# Side-chain replacements in a minibinder against an AAA+ lid domain

A helical tryptophan, flanked by aliphatic and charged side chains, was the most distinctive residue of the site. It belonged to an AAA ATPase AAA+ lid domain-containing protein from Pentapetalae, the target for a 67-residue minibinder. All structures and binding effects were computed, and none was tested experimentally.

Target sequence: MHSGRLDRKIEFPHPTKEAIAWILQIHSRKMNVHPDVNFEELGRSTDDFNGAQLKAVCAEVGMLALRRDASEENHEDFNEGIIQVQAKKKASLHYYA

Starting binder sequence: SMASVREVMRELQKDPSPAAIRRLVAVIRRAQREGDVRLARTLIQILRYLAEDQDSEEIYALLREVQ

Predicted complex (target, then binder):
């Protein structure tokens, strides 16, 4: 029993694919999401994102729709937003100080 | 039940108020009592997202209670 200690918490494991789908749905409440958006598919296609990165996806999706002067965010906006945040993840891995 | 989960998700999508979040916690505890480990894990991850999104010590306290 001794020495069995865990540094206080912190393990923020990435969400399950189901959780990602629901988190995207909940965060999208501030957006006008087109009915073609399949959140379950987005959850399956989203790889190893944490909550901050999922928020970043939604922010990017909003900007993409704004740039195309759209009133609704569509499935393609979400796919592109995921790609953009994924690219930033890779760039961060190259940055080391 | 899944009807309870869907109702809580609908409520959270509309407004993630303290009442809605406490209802999420109640559904988590139910999933735990029923031994639905996968559902409980998924719902806990949603609660963690809400804690981080709102930067809320109250939600973090609730998260600690269910983990």
């Amino acid at each position: 029993m001794h020495s069995g200690r865990l540094d206080r918490k912190i393990e923020f494991p990435h969400p399950t694919k189901e959780a990602i789908a629901w988190i995207l749905q909940i965060h999208s409440r501030k957006m006008n999401v087109h009915p073609d958006v399949n959140f379950e598919e987005l959850g399956r296609s989203t790889d190893d994102f944490n909550g901050a990165q999922l928020k970043a996806v939604c922010a990017e999706v909003g900007m993409l729709a704004l740039r195309r002067d759209a009133s609704e965010e569509n499935h393609e906006d979400f796919n592109e937003g995921i790609i953009q945040v994924q690219a930033k993840k890779k760039a961060s891995l190259h940055y080391y100080a | 039940s899944m009807a309870s989960v869907r109702e809580v998700m609908r409520e959270l999508q509309k407004d993630p108020s303290p009442a809605a979040i406490r209802r999420l916690v109640a559904v988590i505890r139910r999933a735990q009592r029923e031994g639905d480990v996968r559902l409980a894990r998924t719902l806990i991850q949603i609660l963690r997202y809400l804690a981080e999104d709102q930067d809320s010590e109250e939600i973090y306290a609730l998260l600690r209670e269910v983990q």

Each round replaced binder residues in the baseline, meaning the best design up to that point.

## Round 1: Thr42→His/Asp53→Ile

Thr42→His/Asp53→Ile sharply decreased predicted affinity. On the binder's third helix, Thr42 had hydrogen-bonded to target Thr16 and rested against target Glu18 and Ala19, while Asp53 had formed a salt bridge with target Lys55. The variant could not be placed reliably. Histidine may have been too bulky, and isoleucine offered no charge to pair.

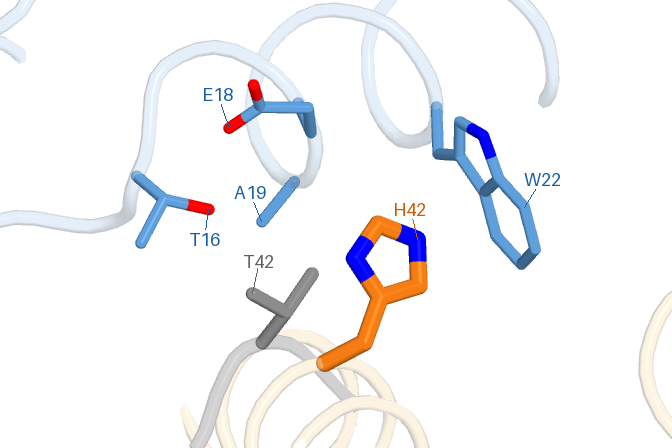
Thr42→His is shown with the old side chain in gray, the new one in orange, and target Thr16, Glu18, Ala19 and Trp22 in blue. Throughout, dashed lines are the polar contacts of just the one model drawn; the description keeps to bonds found in a majority of the models.

## Round 2: Leu12→Met/Ile46→Gln

Leu12→Met/Ile46→Gln produced a large predicted loss. Leu12, on the binder's first helix, had lain against target Ile26, and Ile46 against target Trp22. No dependable binding orientation emerged, but a polar amide was plausibly a poor substitute for hydrocarbon beside the indole ring.

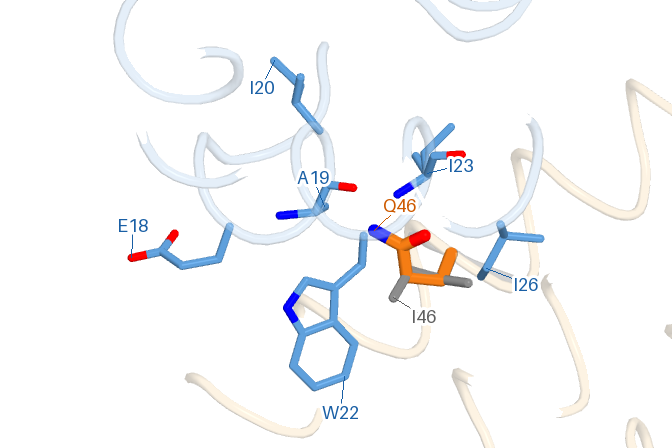
Ile46→Gln is overlaid on the baseline pose near target Ala19, Trp22, Ile23 and Ile26.

## Round 3: Met9→Trp/Glu52→Trp

Met9→Trp/Glu52→Trp made a much poorer predicted binder. Met9 had leaned on target Trp22, whereas Glu52 had lacked a consistent partner. The new complex was too uncertain to interpret, although a rigid ring might not have fitted where flexible methionine did.

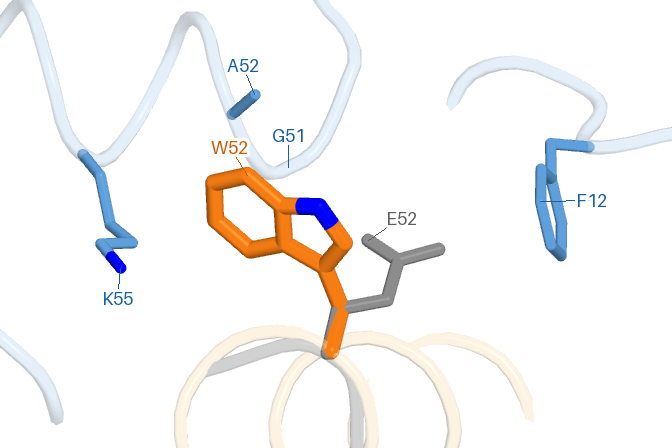
Glu52→Trp is overlaid on the baseline pose near target Phe12, Gly51, Ala52 and Lys55.

## Round 4: Pro16→Leu/Gln45→Asn

Pro16→Leu/Gln45→Asn was expected to hurt binding. Pro16, in a binder loop, had rested against target Arg29, but leucine only grazed target Ile26. Asn45 kept Gln45's contact with target Pro15 while losing target Ala19 and the hydrogen bonds to target Thr16, probably because its amide had less reach.

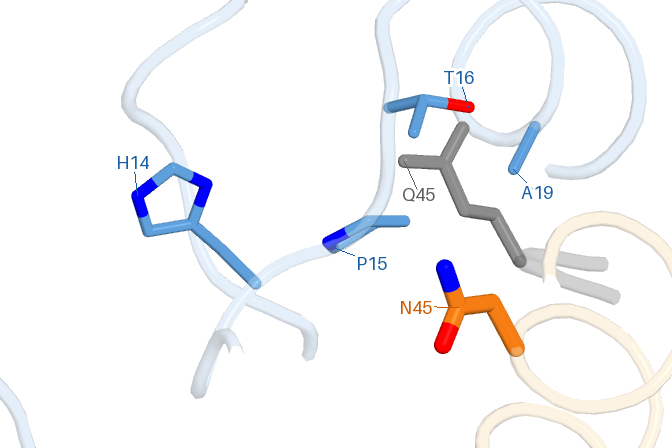
Gln45→Asn is shown with target His14, Pro15, Thr16 and Ala19.

## Round 5: Pro16→Arg/Asp53→Asn

Pro16→Arg/Asp53→Asn lowered predicted affinity. Arg16 brought a like charge close to target Arg29, and neutral Asn53 gave up the salt bridge to target Lys55, so both replacements plausibly worsened the electrostatics. Binder Thr42 also lost its hydrogen bond, although Met9 and Gln13 gained some packing.

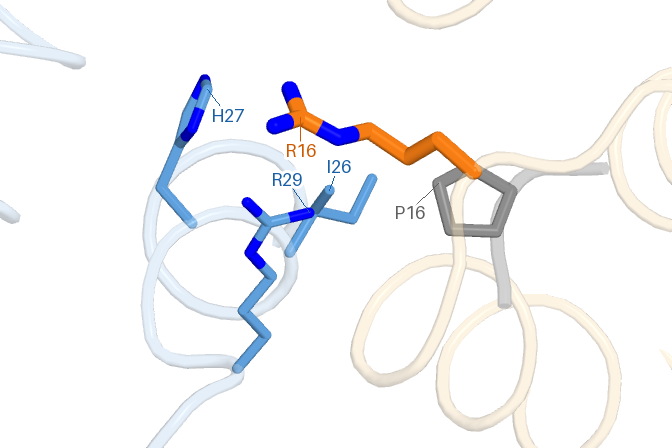
Pro16→Arg is shown with target Ile26, His27 and Arg29.

## Round 6: Leu50→Lys/Glu52→Lys

With Leu50→Lys/Glu52→Lys, predicted affinity fell steeply. Leu50 had only brushed target Ile26 and Glu52 had made no lasting contact, so direct interactions explained little, and the variant had no reliable placement. Added positive charge may have been unwelcome near target Arg29 and Lys55.

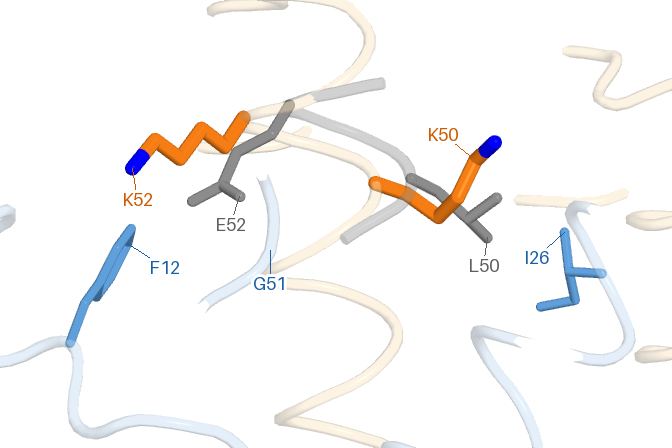
Leu50→Lys/Glu52→Lys is shown with target Phe12, Ile26 and Gly51.

## Round 7: Asp15→Glu/Ile46→Val

Asp15→Glu/Ile46→Val increased predicted affinity and became the baseline. Asp15 in the binder loop had lacked a steady partner, whereas the longer glutamate formed a salt bridge with target Arg29. Val46, though smaller than isoleucine, preserved the hydrophobic contact with target Trp22. Either replacement could have been responsible.

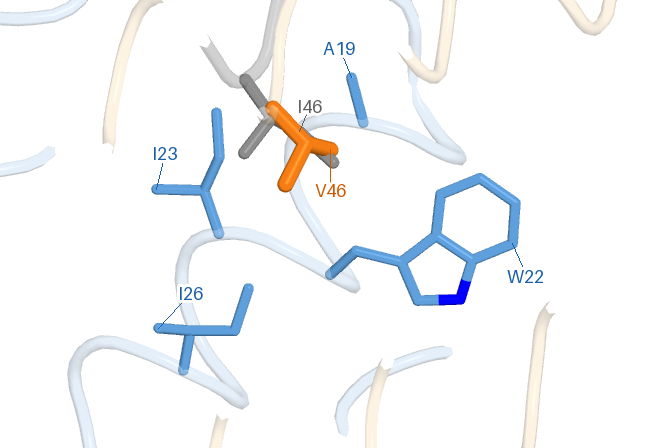
Ile46→Val is shown with target Ala19, Trp22, Ile23 and Ile26.

## Round 8: Leu12→His/Leu50→Tyr

Leu12→His/Leu50→Tyr was expected to hurt binding severely. Both leucines had faced target Ile26, Leu12 closely and Leu50 marginally. The variant's orientation was unresolved, but rings bearing polar groups may have suited this aliphatic patch poorly.

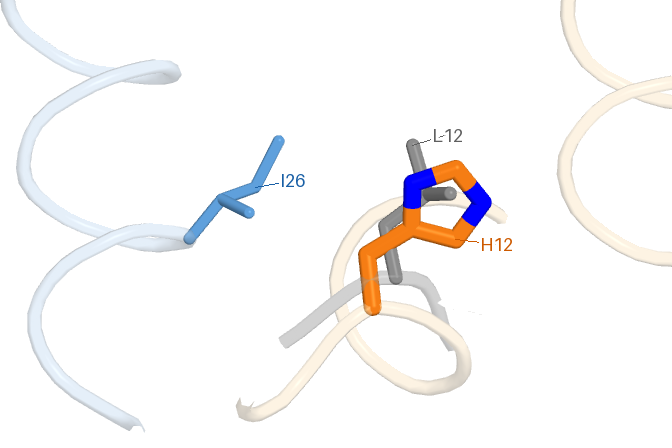
Leu12→His is overlaid on the baseline pose beside target Ile26.

## Round 9: Met2→Ala/Pro16→Gln

Met2→Ala/Pro16→Gln gave a predicted loss. Alanine lacked Met2's contact with target Trp22, and Gln16 traded proline's packing against target Arg29 for a glancing touch on target Ile26. Binder Gln13 also lost hydrogen bonds and Glu15 its salt bridge, suggesting that the rigid proline had helped position its neighbors.

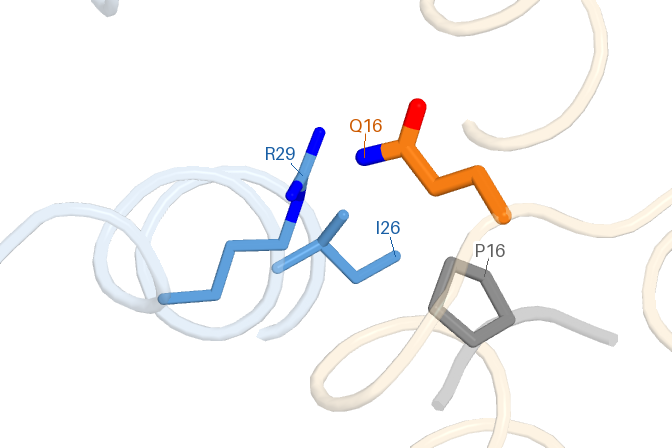
Pro16→Gln is shown with target Ile26 and Arg29.

## Round 10: Leu12→Val/Lys14→Tyr

Leu12→Val/Lys14→Tyr yielded a poorer predicted binder. Val12 still met target Ile26, and Tyr14, like the lysine, only skimmed target Arg29. The contacts did not explain the result, though the shorter valine may have packed less fully.

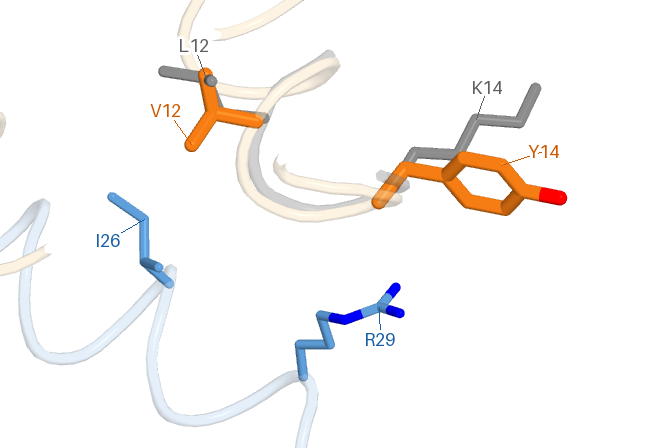
Leu12→Val/Lys14→Tyr is shown with target Ile26 and Arg29.

## Round 11: Lys14→Arg/Glu15→Asp

Lys14→Arg/Glu15→Asp delivered a predicted gain and was carried forward alongside Val46. Binder position 14 remained in marginal contact with target Arg29, and restoring Asp15 removed the salt bridge to that residue. The contacts left the gain unexplained, but the bridge was evidently dispensable.

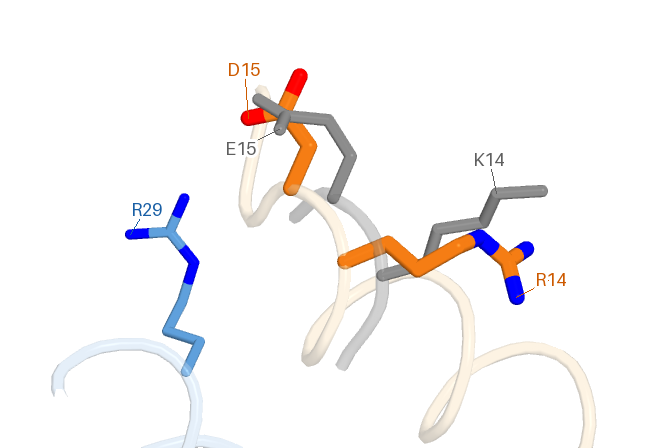
Lys14→Arg/Glu15→Asp is shown with target Arg29.

## Round 12: Met9→Pro/Arg41→Asn

Met9→Pro/Arg41→Asn greatly decreased predicted affinity. Pro9 still touched target Trp22, but binder Met2 no longer did, and Asn41 lost arginine's faint contact with target Thr16. Proline cannot donate a backbone hydrogen bond and may have distorted the first helix.

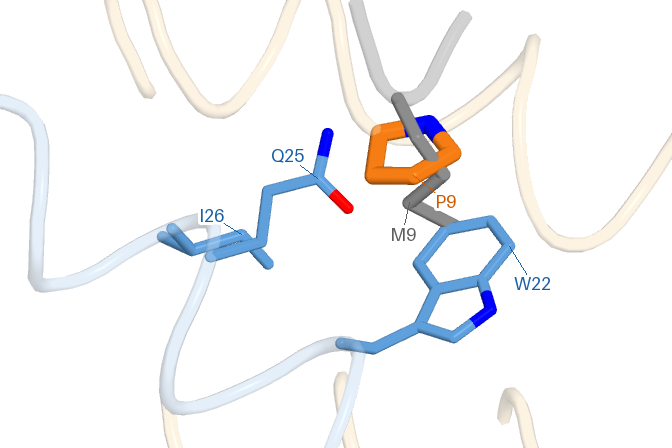
Met9→Pro is shown with target Trp22, Gln25 and Ile26.

## Round 13: Met9→Val/Thr42→Ile

Met9→Val/Thr42→Ile led to a large predicted loss. Ile42 stayed against target Glu18 and Ala19 but had no hydroxyl to bond with target Thr16. Val9 retained contact with target Trp22, while binder positions 42, 43 and 46 all lost it, suggesting that the third helix sat less snugly.

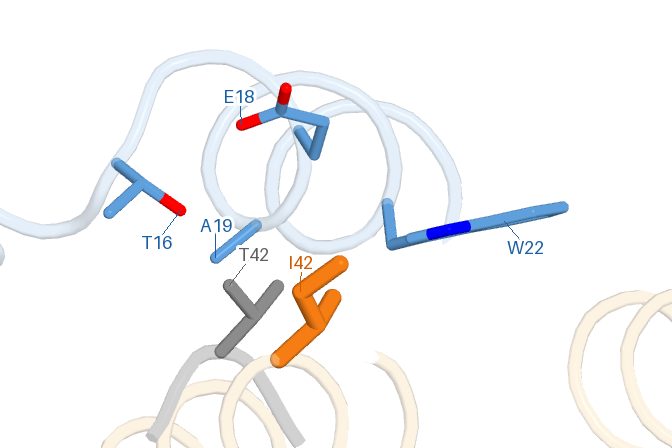
Thr42→Ile is shown with target Thr16, Glu18, Ala19 and Trp22.

## Round 14: Asp15→Ala/Arg38→Lys

Asp15→Ala/Arg38→Lys was expected to hurt. Ala15 lost a slight contact with target Arg29, and Lys38 did not maintain Arg38's salt bridge with target Glu18. Since lysine kept the charge, that interaction probably depended on reach or hydrogen-bond geometry.

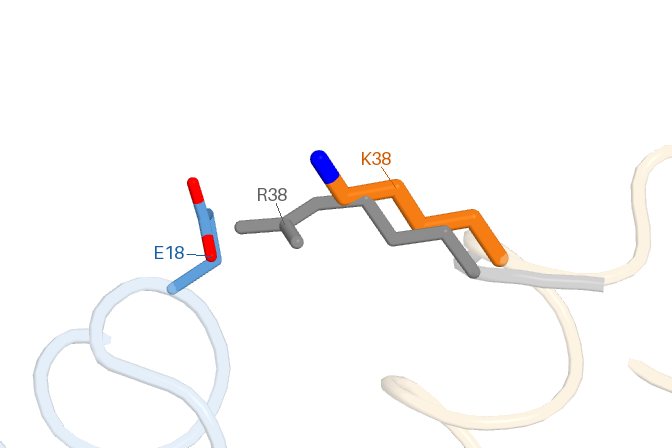
Arg38→Lys is shown with target Glu18.

## Round 15: Gln13→Val/Asp53→Glu

After Gln13→Val/Asp53→Glu, predicted affinity decreased. Val13 still lay against target Gln25 and Ile26, but the hydrogen bonds to target Gln25, Ser28 and Arg29 disappeared. Asp53 had formed a salt bridge with target Lys30 in this baseline, whereas the longer Glu53 merely grazed target His27. Either loss could have mattered.

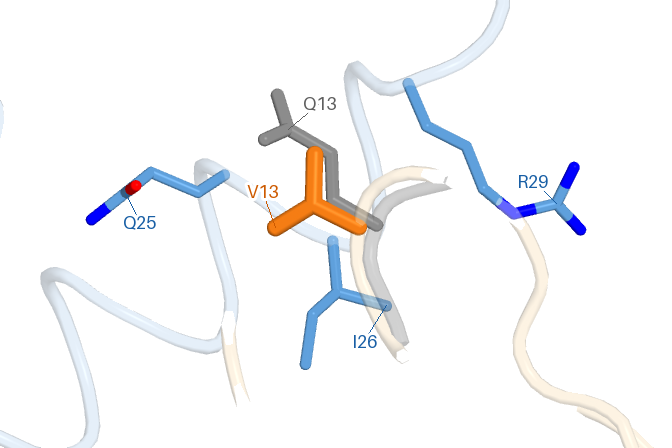
Gln13→Val is shown near target Gln25, Ile26 and Arg29, with the old binder overlaid on the new pose.

## Round 16: Gln13→Ile/Arg38→His

Gln13→Ile/Arg38→His made a better predicted binder, which became the baseline. Like valine, Ile13 kept the packing against target Gln25 and Ile26 without glutamine's hydrogen bonds, so those bonds appeared nonessential. His38 exchanged the salt bridge with target Glu18 for a hydrogen bond and also rested on target Thr16.

Elsewhere, binder Arg41 settled against target Thr16, Gln45 bonded to the backbone of target His14, and Tyr49 reached target Ile26. This closer fit along the third helix may have outweighed the departure of binder Met2, Val5 and Thr42 from target Trp22.

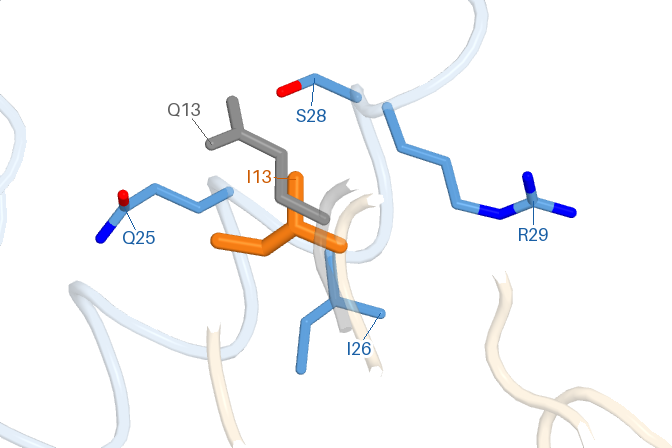
Gln13→Ile is shown with target Gln25, Ile26, Ser28 and Arg29.

## Round 17: Arg48→Lys/Leu50→His

Arg48→Lys/Leu50→His caused a steep drop in predicted affinity. Local contacts changed little, with Lys48 now brushing target Phe12 and position 50 still skimming target Ile26. However, binder Gln45 lost target Ala19, and binder Tyr49 lost target Ile26 and Lys55. Leu50 may have supported the helix's placement indirectly.

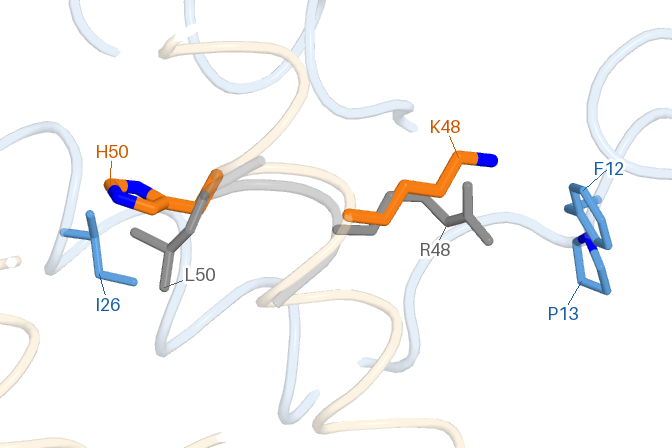
Arg48→Lys/Leu50→His is shown with target Phe12, Pro13 and Ile26.

## Round 18: Val46→Ile/Tyr49→Ser

Val46→Ile/Tyr49→Ser was a far poorer predicted binder. Tyr49 had spanned target Ile23, Ile26, His27 and Lys55 and hydrogen-bonded to the histidine, whereas serine reached only target Ile23. Ile46 kept target Trp22 and added target Ala19, making the missing aromatic ring the likelier cause.

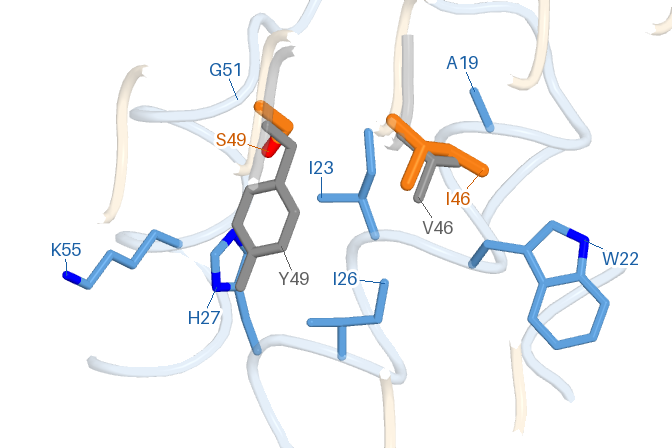
Val46→Ile/Tyr49→Ser is shown with target Ala19, Trp22, Ile23, Ile26, His27 and Lys55.

## Round 19: Leu12→Phe/Glu57→Arg

Leu12→Phe/Glu57→Arg was expected to hurt substantially. Phe12 still met target Ile26, and position 57, on the fourth helix, remained without a steady partner. Binder Leu50 moved against target Ile26 as Tyr49 left it, and Arg6 gained a salt bridge with target Glu40. The larger ring may have shifted the interface, although the charge reversal could also have contributed.

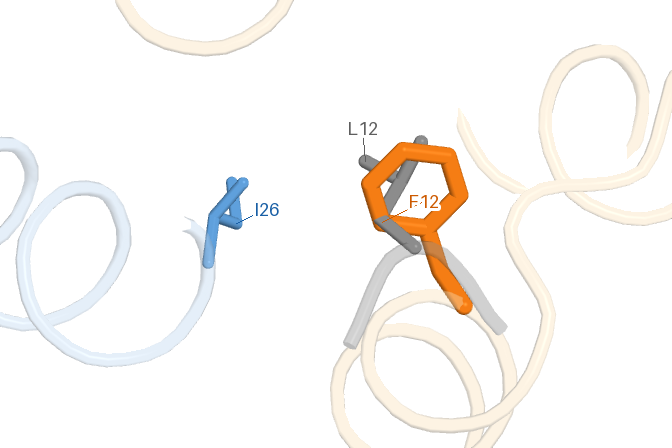
Leu12→Phe is shown with target Ile26.

## The final design

The best design came from round 16 and was a far better predicted binder than the start. It carried Gln13→Ile/Lys14→Arg/Arg38→His/Ile46→Val, and its interface was modeled with confidence.

Final binder sequence: SMASVREVMRELIRDPSPAAIRRLVAVIRRAQREGDVHLARTLIQVLRYLAEDQDSEEIYALLREVQ

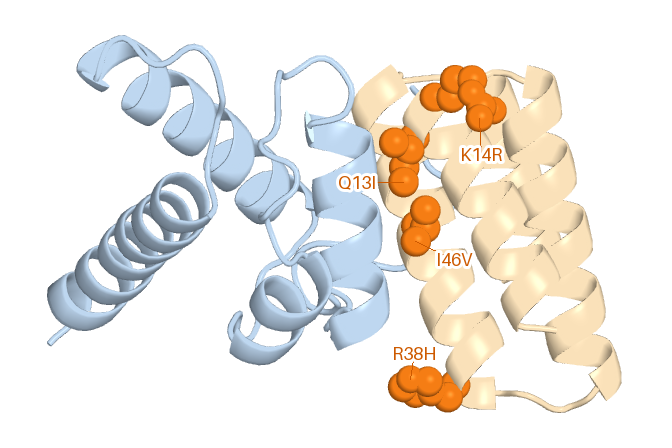
The final complex is shown with the target in pale blue, the binder in pale orange, and side chains that differ from the start as orange spheres.

## What the predictions favored

Because replacements came in pairs, preferences at single positions remained inferences. The predictions favored nonpolar, nonaromatic side chains at the center of the site: binder Met9 and Val46 against target Trp22, and binder Leu12 and Ile13 against target Ile26. Beside them, Pro16 and the backbone of Arg14 engaged target Arg29.

Along the third helix, they favored side chains that combined packing with polar bonds. These were histidine at 38 for target Glu18, a small hydroxyl-bearing threonine at 42 for target Thr16, a long glutamine at 45 for the backbone of target His14 and Thr16, tyrosine at 49 for the surface around target His27, and aspartate at 53 for target Lys55.

The predictions argued against resizing binder Met9 or Leu12, replacing Pro16 or Asp53, enlarging Thr42, shortening Gln45 or Tyr49, and placing polar groups at positions 46 or 50.